Interviewer: The target is a VanZ-like protein from Aneurinibacillus, with this sequence: MAENARKSETEPMKKLWIWLPVLIIAGGIFMSSSIPYDKQNIQPLLRQHVDKDFFIRWFSWVNFMYGKKEISIANLGVPAFLEFFIRKGAHFISYFVLGFLLSCALRVFKLTGWRNALLALFLAVLYASSDELHQAFTASRNGMVLDVWLDGAGAACGIGVCLWIRKRQLLSSERII
The starting binder is a 63-residue minibinder: DIVFYLSIKLHILEFQLFINFLKLDKLKKEGPKNKKKIEKTKKKIIKLMKEDKIVAKEFDKNA

Predicted complex (target, then binder):
């Protein structure tokens, strides 16, 4: 009796399997943002393996503000400068993948074109905002909005790729490539 | 379990189409020296597009 009731409780809708890759990447993003910085500090590794003179020569001209932090080799040094871009690049790529998977999943619900793009982007930005809110209890407010913009840009690119694939498929069907 | 397989297959096909469309565009930009590779990539894309249609139809039927 108890085993039959337990089996009945775990009968998911079949279409929901299309969301599994989205949940995996979203979970990975959440777990990554939950890990303290001192467990993820890669600057010692960068200090040991990076040719500092190369980056000083070619990238010392880079100088901008990200929130309250000046991003430059002069201010951060080469290891911290590189770590900033590695971390922000990882965020951008993660949300790129998220946006791509969201747009692909929405395809099976017959959502196409600009409607697919708008809903996928809304879901991605909503997730990015919730992830930044989760971090806000331990991080500066000034960084939260900029990170959502970066994440949204990444997701928009991923959604764009998915829609680009759809357009290419339509053109290829009409012209036999 | 069939819907699970079809779901994963749809995501894989989408990624494979992306990679092969990029490859085709790169080969075309490099010029006519890649004529054989271009034709091989076109055939791969046609196969993937046919498979994508079949898998999507099976997903709709079983889900």
């Amino acid at each position: 009796m108890a085993e039959n009731a337990r089996k009945s409780e775990t009968e998911p809708m079949k279409k929901l399997w299309i969301w599994l890759p989205v949940l995996i990447i979203a979970g990975g993003i959440f777990m990554s943002s939950s890990i303290p910085y001192d467990k993820q500090n890669i600057q010692p590794l960068l200090r040991q393996h990076v040719d500092k003179d190369f980056f000083i020569r070619w990238f010392s001209w880079v100088n901008f503000m990200y929130g309250k932090k000046e991003i430059s080799i002069a201010n951060l040094g080469v290891p911290a400068f590189l770590e900033f871009f590695i971390r922000k690049g990882a965020h951008f790529i993660s949300y790129f993948v998220l946006g791509f998977l969201l747009s692909c999943a929405l395809r099976v619900f017959k959502l196409t074109g600009w409607r697919n793009a708008l809903l996928a982007l809304f879901l991605a930005v909503l997730y990015a905002s919730s992830d930044e809110l989760h971090q806000a209890f331990t991080a500066s407010r000034n960084g939260m909005v900029l990170d959502v913009w970066l994440d949204g840009a990444g997701a928009a690119c991923g959604i764009g790729v998915c829609l680009w694939i759809r357009k290419r498929q339509l053109l290829s069907s009409e012209r036999i490539i | 379990d069939i819907v699970f397989y079809l779901s994963i297959k749809l995501h894989i096909l989408e990624f494979q189409l992306f990679i092969n469309f990029l490859k085709l565009d790169k080969l075309k930009k490099e010029g006519p020296k890649n004529k054989k590779k271009i034709e091989k990539t076109k055939k791969k894309i046609i196969k993937l597009m046919k498979e994508d249609k079949i898998v999507a139809k099976e997903f709709d039927k079983n889900a």
Every structure and every outcome discussed here is computed by a structure prediction model; none is measured in an assay.

Interviewer: Start with F21E, on the binder's first helix. How does it change engagement with the target?

Designer: It weakens predicted engagement severely. In the starting design, our first reference, Phe21 lies against the target's Trp164, Arg168 and Gln169. With Glu21 the model settles on no reliable pose, so there are no new contacts to read. A likely reason is that a charged side chain can't replace the greasy aromatic surface beside Trp164. The reference stays as it is.

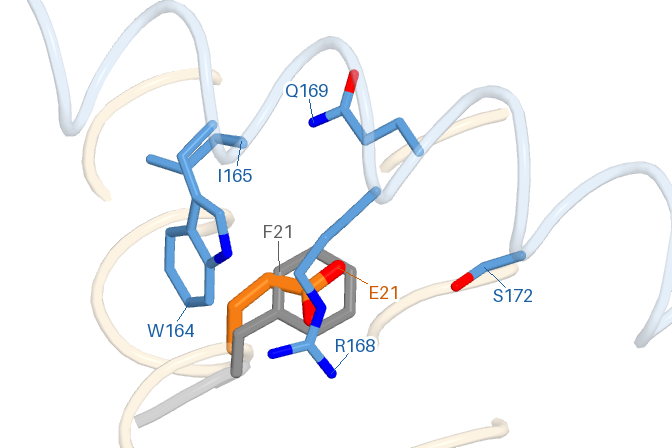
F21E on the binder, with the old side chain in gray, the new one in orange and target residues including Trp164, Arg168 and Gln169 in blue. Only one of the repeated predictions is pictured each time, with dashes for its possible hydrogen bonds; the description keeps to bonds found in a majority of the models.

Interviewer: The next mutant is H11Y, also on helix 1. Does the modelled complex tighten or loosen?

Designer: It tightens, plainly. His11 hydrogen-bonds to the backbone of the target's Ile18 and packs against Pro21, Leu101 and Cys104. Tyr11 keeps all of that and adds packing on Ile18 itself. Glu14 loses its packing on Phe100 and Ile165, yet the prediction still improves. The larger aromatic ring probably fills this mostly greasy pocket better. H11Y is carried forward into the reference.

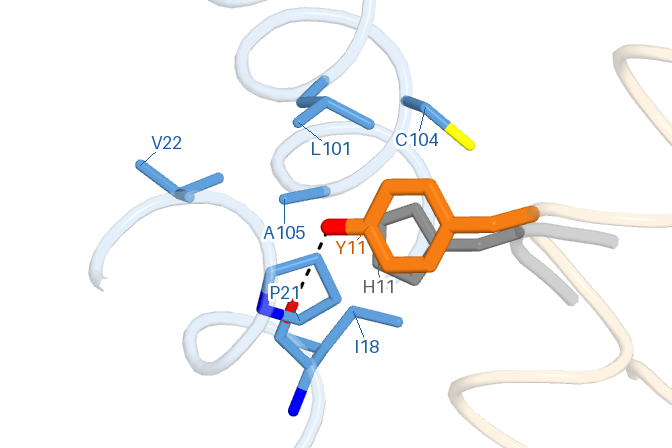
H11Y beside the target's Ile18, Pro21, Leu101 and Cys104.

Interviewer: Four swaps together now: Y11D, E14R and F18T on helix 1, and N62S near the end of helix 2. Up, down or flat?

Designer: Far down in predicted binding. In the reference, Tyr11 fills its pocket, Glu14 forms salt bridges with the target's Arg107 and Arg166, and Phe18 packs on Val161, Trp164 and Ile165. Asn62 has only slight contact with Lys14. The mutant has no dependable pose. Arg14 would put like charge near two arginines, which may hurt, but four swaps at once can't be untangled. The reference stands.

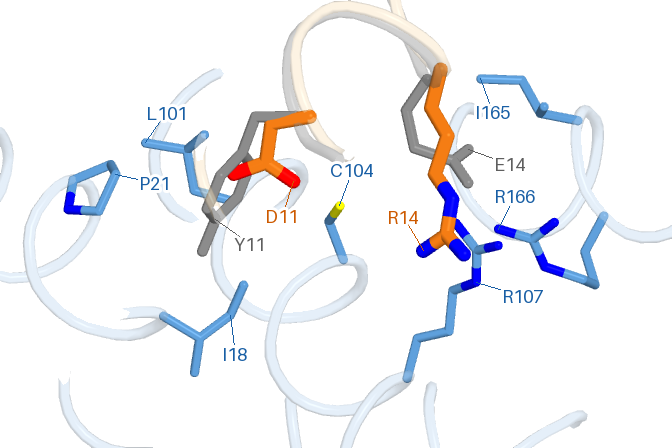
Y11D and E14R laid onto the earlier design's pose, near the target's Ile18, Cys104, Arg107 and Arg166.

Interviewer: What would Y11D do alongside L22I, a small change further down helix 1?

Designer: It weakens predicted engagement, again by a wide margin. Tyr11's hydrogen bond and packing can't be traced in the mutant, because the model finds no trustworthy pose. Leu22 only grazes Trp164 in the reference, and isoleucine is similar in size and greasiness, so Asp11 is the likelier culprit. This pair alone doesn't prove it. The reference is unchanged.

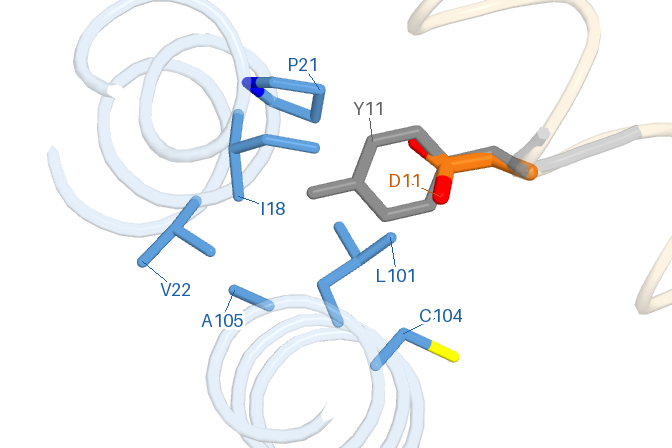
Y11D, from the pair with L22I, beside the target's Ile18, Pro21, Leu101 and Cys104.

Interviewer: And F21W on helix 1 with M49I on helix 2: tighter or looser?

Designer: Looser in the model, though the complex still forms. Trp21 keeps the target's Trp164 and Arg168 but loses the Gln169 contact Phe21 had. Ile49 keeps Gln169 but loses Ser172 and Ser173, which Met49 reached. Leu17 also lets go of Gln169, while Glu14 gains Phe100. The shorter Ile49 may account for some of the lost reach; the two swaps' shares can't be separated. The reference stays.

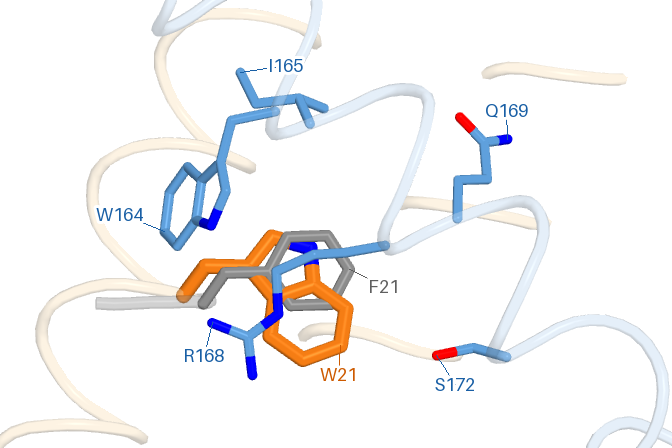
F21W beside the target's Trp164, Arg168 and Gln169.

Interviewer: Next come F4M and L10T on helix 1, with E58L and F59Y on helix 2. Up, down or flat?

Designer: Flat, as predicted. Met4 keeps the target's Trp17 but drops Leu20. Thr10 packs on Ile18, which Leu10 only grazes. Residue 58 has no steady contact either way. Phe59 packs on Lys15 and Val108; Tyr59 keeps Val108 and hydrogen-bonds to the backbone of Lys15. The small gains and losses may cancel, but no single swap can be judged. None is carried forward.

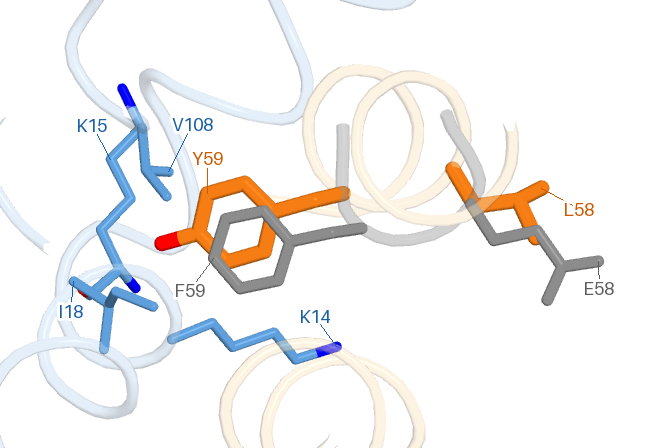
F59Y and E58L near the target's Lys14, Lys15 and Val108.

Interviewer: How does E14H, alone on helix 1, alter engagement?

Designer: It weakens it, by prediction. Glu14 packs on the target's Cys104 and makes salt bridges with Arg107 and Arg166. His14 keeps only the Cys104 packing. Losing a negative charge that faces two positive ones is the probable cost. The reference keeps Glu14.

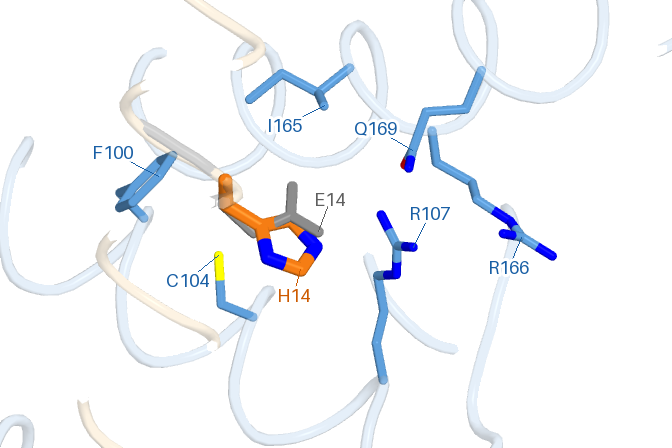
E14H near the target's Cys104, Arg107 and Arg166.

Interviewer: Now Y11D with nothing else changed. Does the modelled complex tighten or loosen?

Designer: It loosens drastically, with no reliable pose. This single swap isolates the position: Asp11 is enough to undo the predicted complex without any help from other changes. Aspartate is small and charged, so it probably suits neither the greasy surface of Pro21 and Leu101 nor the space Tyr11 fills. The reference stands.

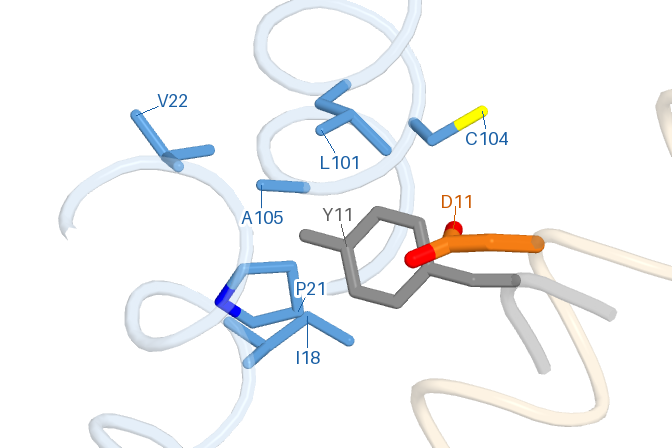
Y11D as a single swap, beside the target's Ile18, Pro21, Leu101 and Cys104.

Interviewer: Four helix 1 swaps: E14Q, F15L, F18Y and F21M. Which way does binding go?

Designer: Flat in the prediction. Gln14 gives up both salt bridges but keeps Cys104 and gains a hydrogen bond to the target's Gln169. Leu15 loses a faint touch on Phe100. Tyr18 keeps all of Phe18's packing. Met21 keeps Trp164 and Arg168 and trades Gln169 for Ile165. Met21 is still large and greasy, which may help it stand in here, though the group hides each swap's effect. The reference is unchanged.

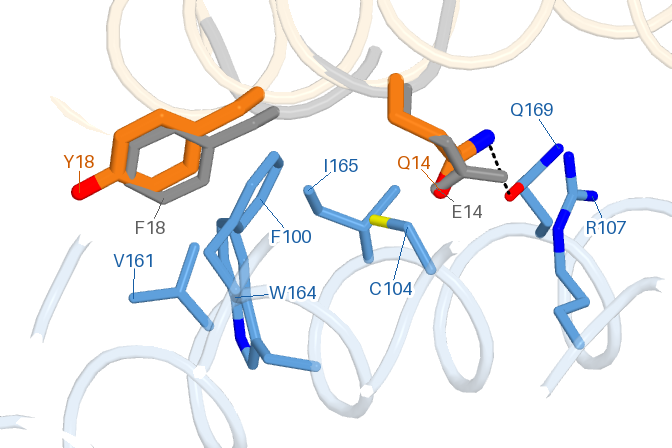
E14Q and F18Y near the target's Cys104, Trp164, Ile165 and Gln169.

Interviewer: What does L10I on helix 1 do together with F59Y on helix 2?

Designer: It strengthens predicted engagement, clearly. Ile10 still makes only light contact, now spread over the target's Ile18, Cys104, Arg107 and Val108. Tyr59 keeps Val108 but loses Lys15. Elsewhere, Glu14 regains Phe100 and Ile165, and Phe4 loses Leu20. The contacts don't fully explain the gain, and the two swaps share the credit. Both join the reference.

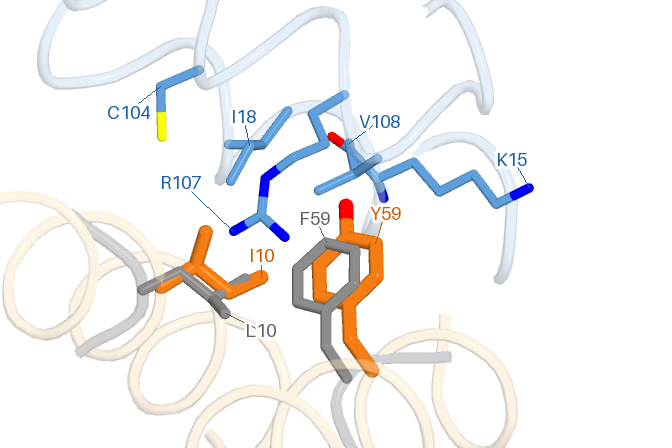
F59Y and L10I near the target's Lys15, Ile18, Arg107 and Val108.

Interviewer: On that reference, take F4M, E14H and L17K on helix 1 plus A56M on helix 2. Tighter or looser?

Designer: Tighter in the model, by a plain margin. Met4 keeps Trp17. His14 loses the salt bridges but packs on the target's Phe100, Cys104, Arg107 and Ile165, and hydrogen-bonds to Arg107. Lys17 keeps Ile165 and Gln169 and adds a hydrogen bond to Gln169, despite sitting near the like-charged Arg107. Met56 packs on Arg107 and Val108, where Ala56 makes no steady contact; its longer side chain probably allows that. Ser7 also gains a hydrogen bond to Ile18's backbone, and Leu22 gains Trp164, while Met49 loses Ser173 and Asp52 its hydrogen bond to Gln169. E14H alone weakens the earlier reference, so its effect may depend on its company. All four are carried forward, with credit shared.

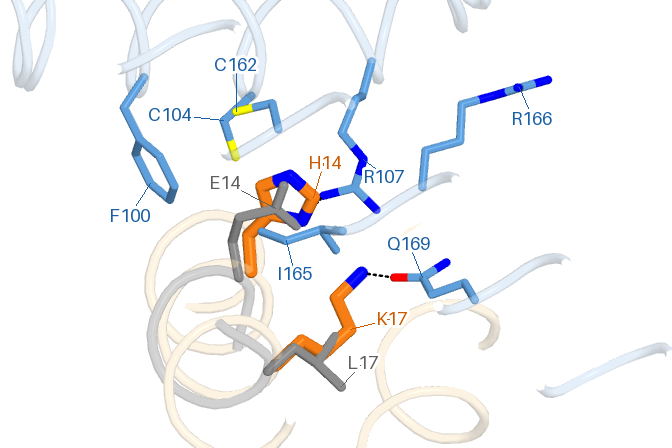
E14H and L17K near the target's Phe100, Arg107, Ile165 and Gln169.

Interviewer: Then I10V, F15K and F21V on helix 1, with M49L on helix 2. Up, down or flat?

Designer: Down, and far down, in predicted binding. The model offers no firm pose. In the reference, Ile10 packs on Ile18, Phe15 grazes Phe100, Phe21 covers Trp164, Arg168 and Gln169, and Met49 packs on Gln169 and Ser172. Val21 is much smaller than Phe21 and may leave Trp164 poorly covered, but the blame can't be assigned. The reference stays.

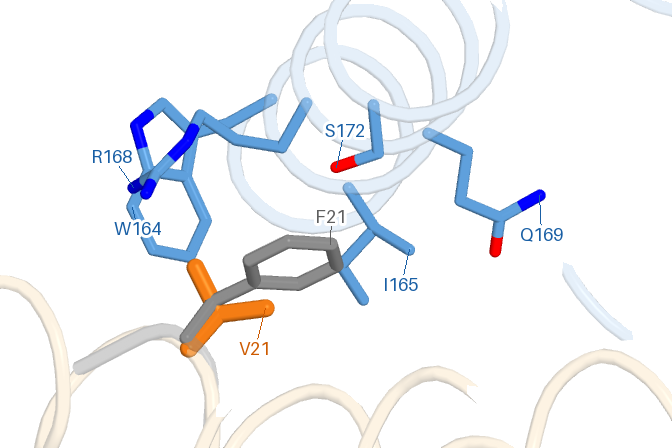
F21V laid onto the earlier design's pose, near the target's Trp164, Arg168 and Gln169.

Interviewer: How do M4A, Y11W, L22A and D25P, all on helix 1, affect engagement?

Designer: They weaken it severely in the prediction, again without a dependable pose. Met4 packs on Trp17, Tyr11 holds its pocket, Leu22 packs on Trp164, and Asp25 forms a salt bridge with the target's Arg168. Proline tends to disrupt helices, so D25P is a plausible contributor, but this mutant can't tell us whether Trp11 would work alone. Nothing is carried forward.

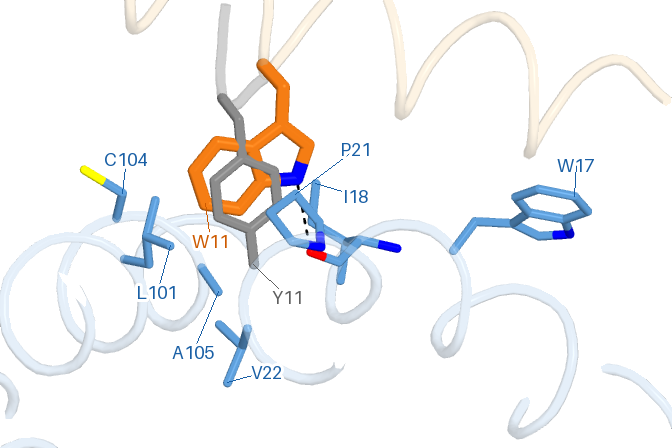
Y11W beside the target's Ile18, Pro21, Leu101 and Cys104.

Interviewer: Does Y11M with F15M, both on helix 1, tighten or loosen the modelled complex?

Designer: It loosens it greatly, even though a pose survives. Met11 packs on the same residues as Tyr11: Ile18, Pro21, Leu101, Cys104 and Ala105. What it lacks is the hydrogen bond to Ile18's backbone, which methionine's side chain is poorly suited to make. Met15 grazes Phe100 just as Phe15 does. Met4, Tyr59 and Ala63 even gain contacts. The missing hydrogen bond is the likeliest cause, though two swaps are involved. The reference stands.

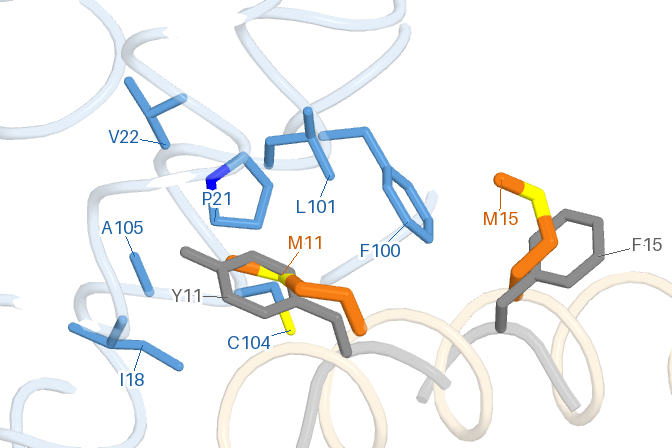
Y11M and F15M near the target's Ile18, Phe100, Leu101 and Cys104.

Interviewer: Now Y11F, which removes just the hydroxyl. Up, down or flat?

Designer: Far down, by prediction. Phe11 keeps every packing contact of Tyr11 but loses the hydrogen bond to Ile18's backbone. Ser7 loses its own bond there too, and Leu22 lets go of Trp164, while Ile10, His14 and Tyr59 pick up new contacts. As a single swap, this suggests that the polar hydroxyl matters as well as the ring. The reference keeps Tyr11.

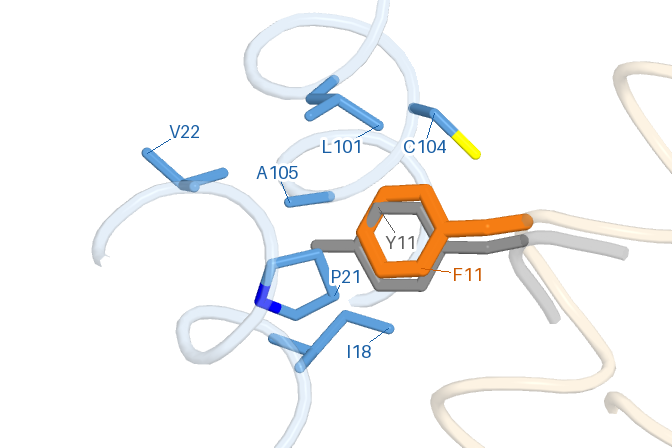
Y11F beside the target's Ile18, Pro21, Leu101 and Cys104.

Interviewer: And F21Y, which adds a hydroxyl on the same helix?

Designer: It leaves predicted engagement essentially unchanged. Tyr21 packs on Trp164, Arg168 and Gln169, exactly as Phe21 does. The aromatic ring is kept, and the extra hydroxyl gains no listed contact. The reference keeps Phe21.

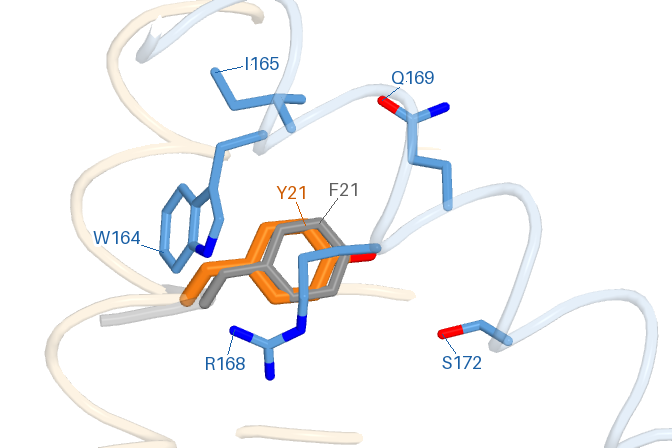
F21Y beside the target's Trp164, Arg168 and Gln169.

Interviewer: So which design finishes best?

Designer: The reference built from H11Y, L10I, F59Y, F4M, E14H, L17K and A56M. It is predicted to bind far better than the start, with a confident modelled interface. Its sequence: DIVMYLSIKIYILHFQKFINFLKLDKLKKEGPKNKKKIEKTKKKIIKLMKEDKIVMKEYDKNA

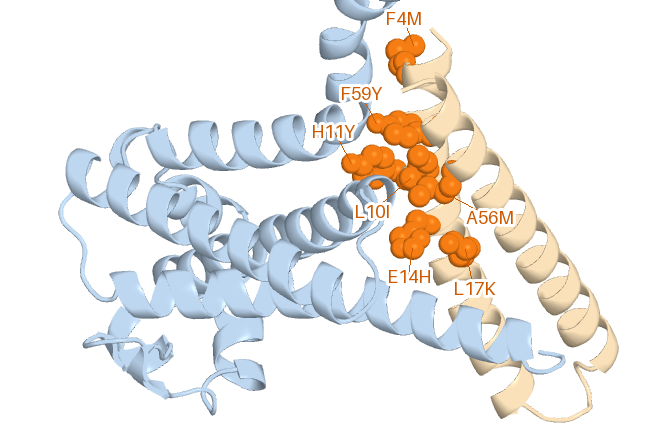
The whole final complex, with the target in pale blue, the binder in pale orange and the side chains that differ from the start as orange spheres.

Interviewer: What does this target want from a binder?

Designer: Above all, the predictions favor tyrosine at position 11: a ring for the pocket around Pro21, Leu101 and Cys104, and a hydroxyl to bond Ile18's backbone. Histidine manages less well, and Phe11 and Asp11 each fail badly alone.

At position 21 they favor a large, greasy side chain over Trp164. Phenylalanine and tyrosine look equivalent, methionine is tolerated within a group, and glutamate is to be avoided. Phe18 covers Trp164's other neighbors, Val161 and Ile165; tyrosine there also appears only in a group.

Position 14 faces Arg107 and is context-dependent: glutamate beats histidine in the earlier reference, yet histidine sits in the best design beside Lys17. Met4, Ile10, Met56 and Tyr59 belong to winning combinations, so their individual worth stays open. On helix 2, Asp52 and Asp60 pair with the target's Arg107 and Lys110, as Asp25 on helix 1 does with Arg168. Keeping those acids is sensible chemistry, but no swap tests any of them alone.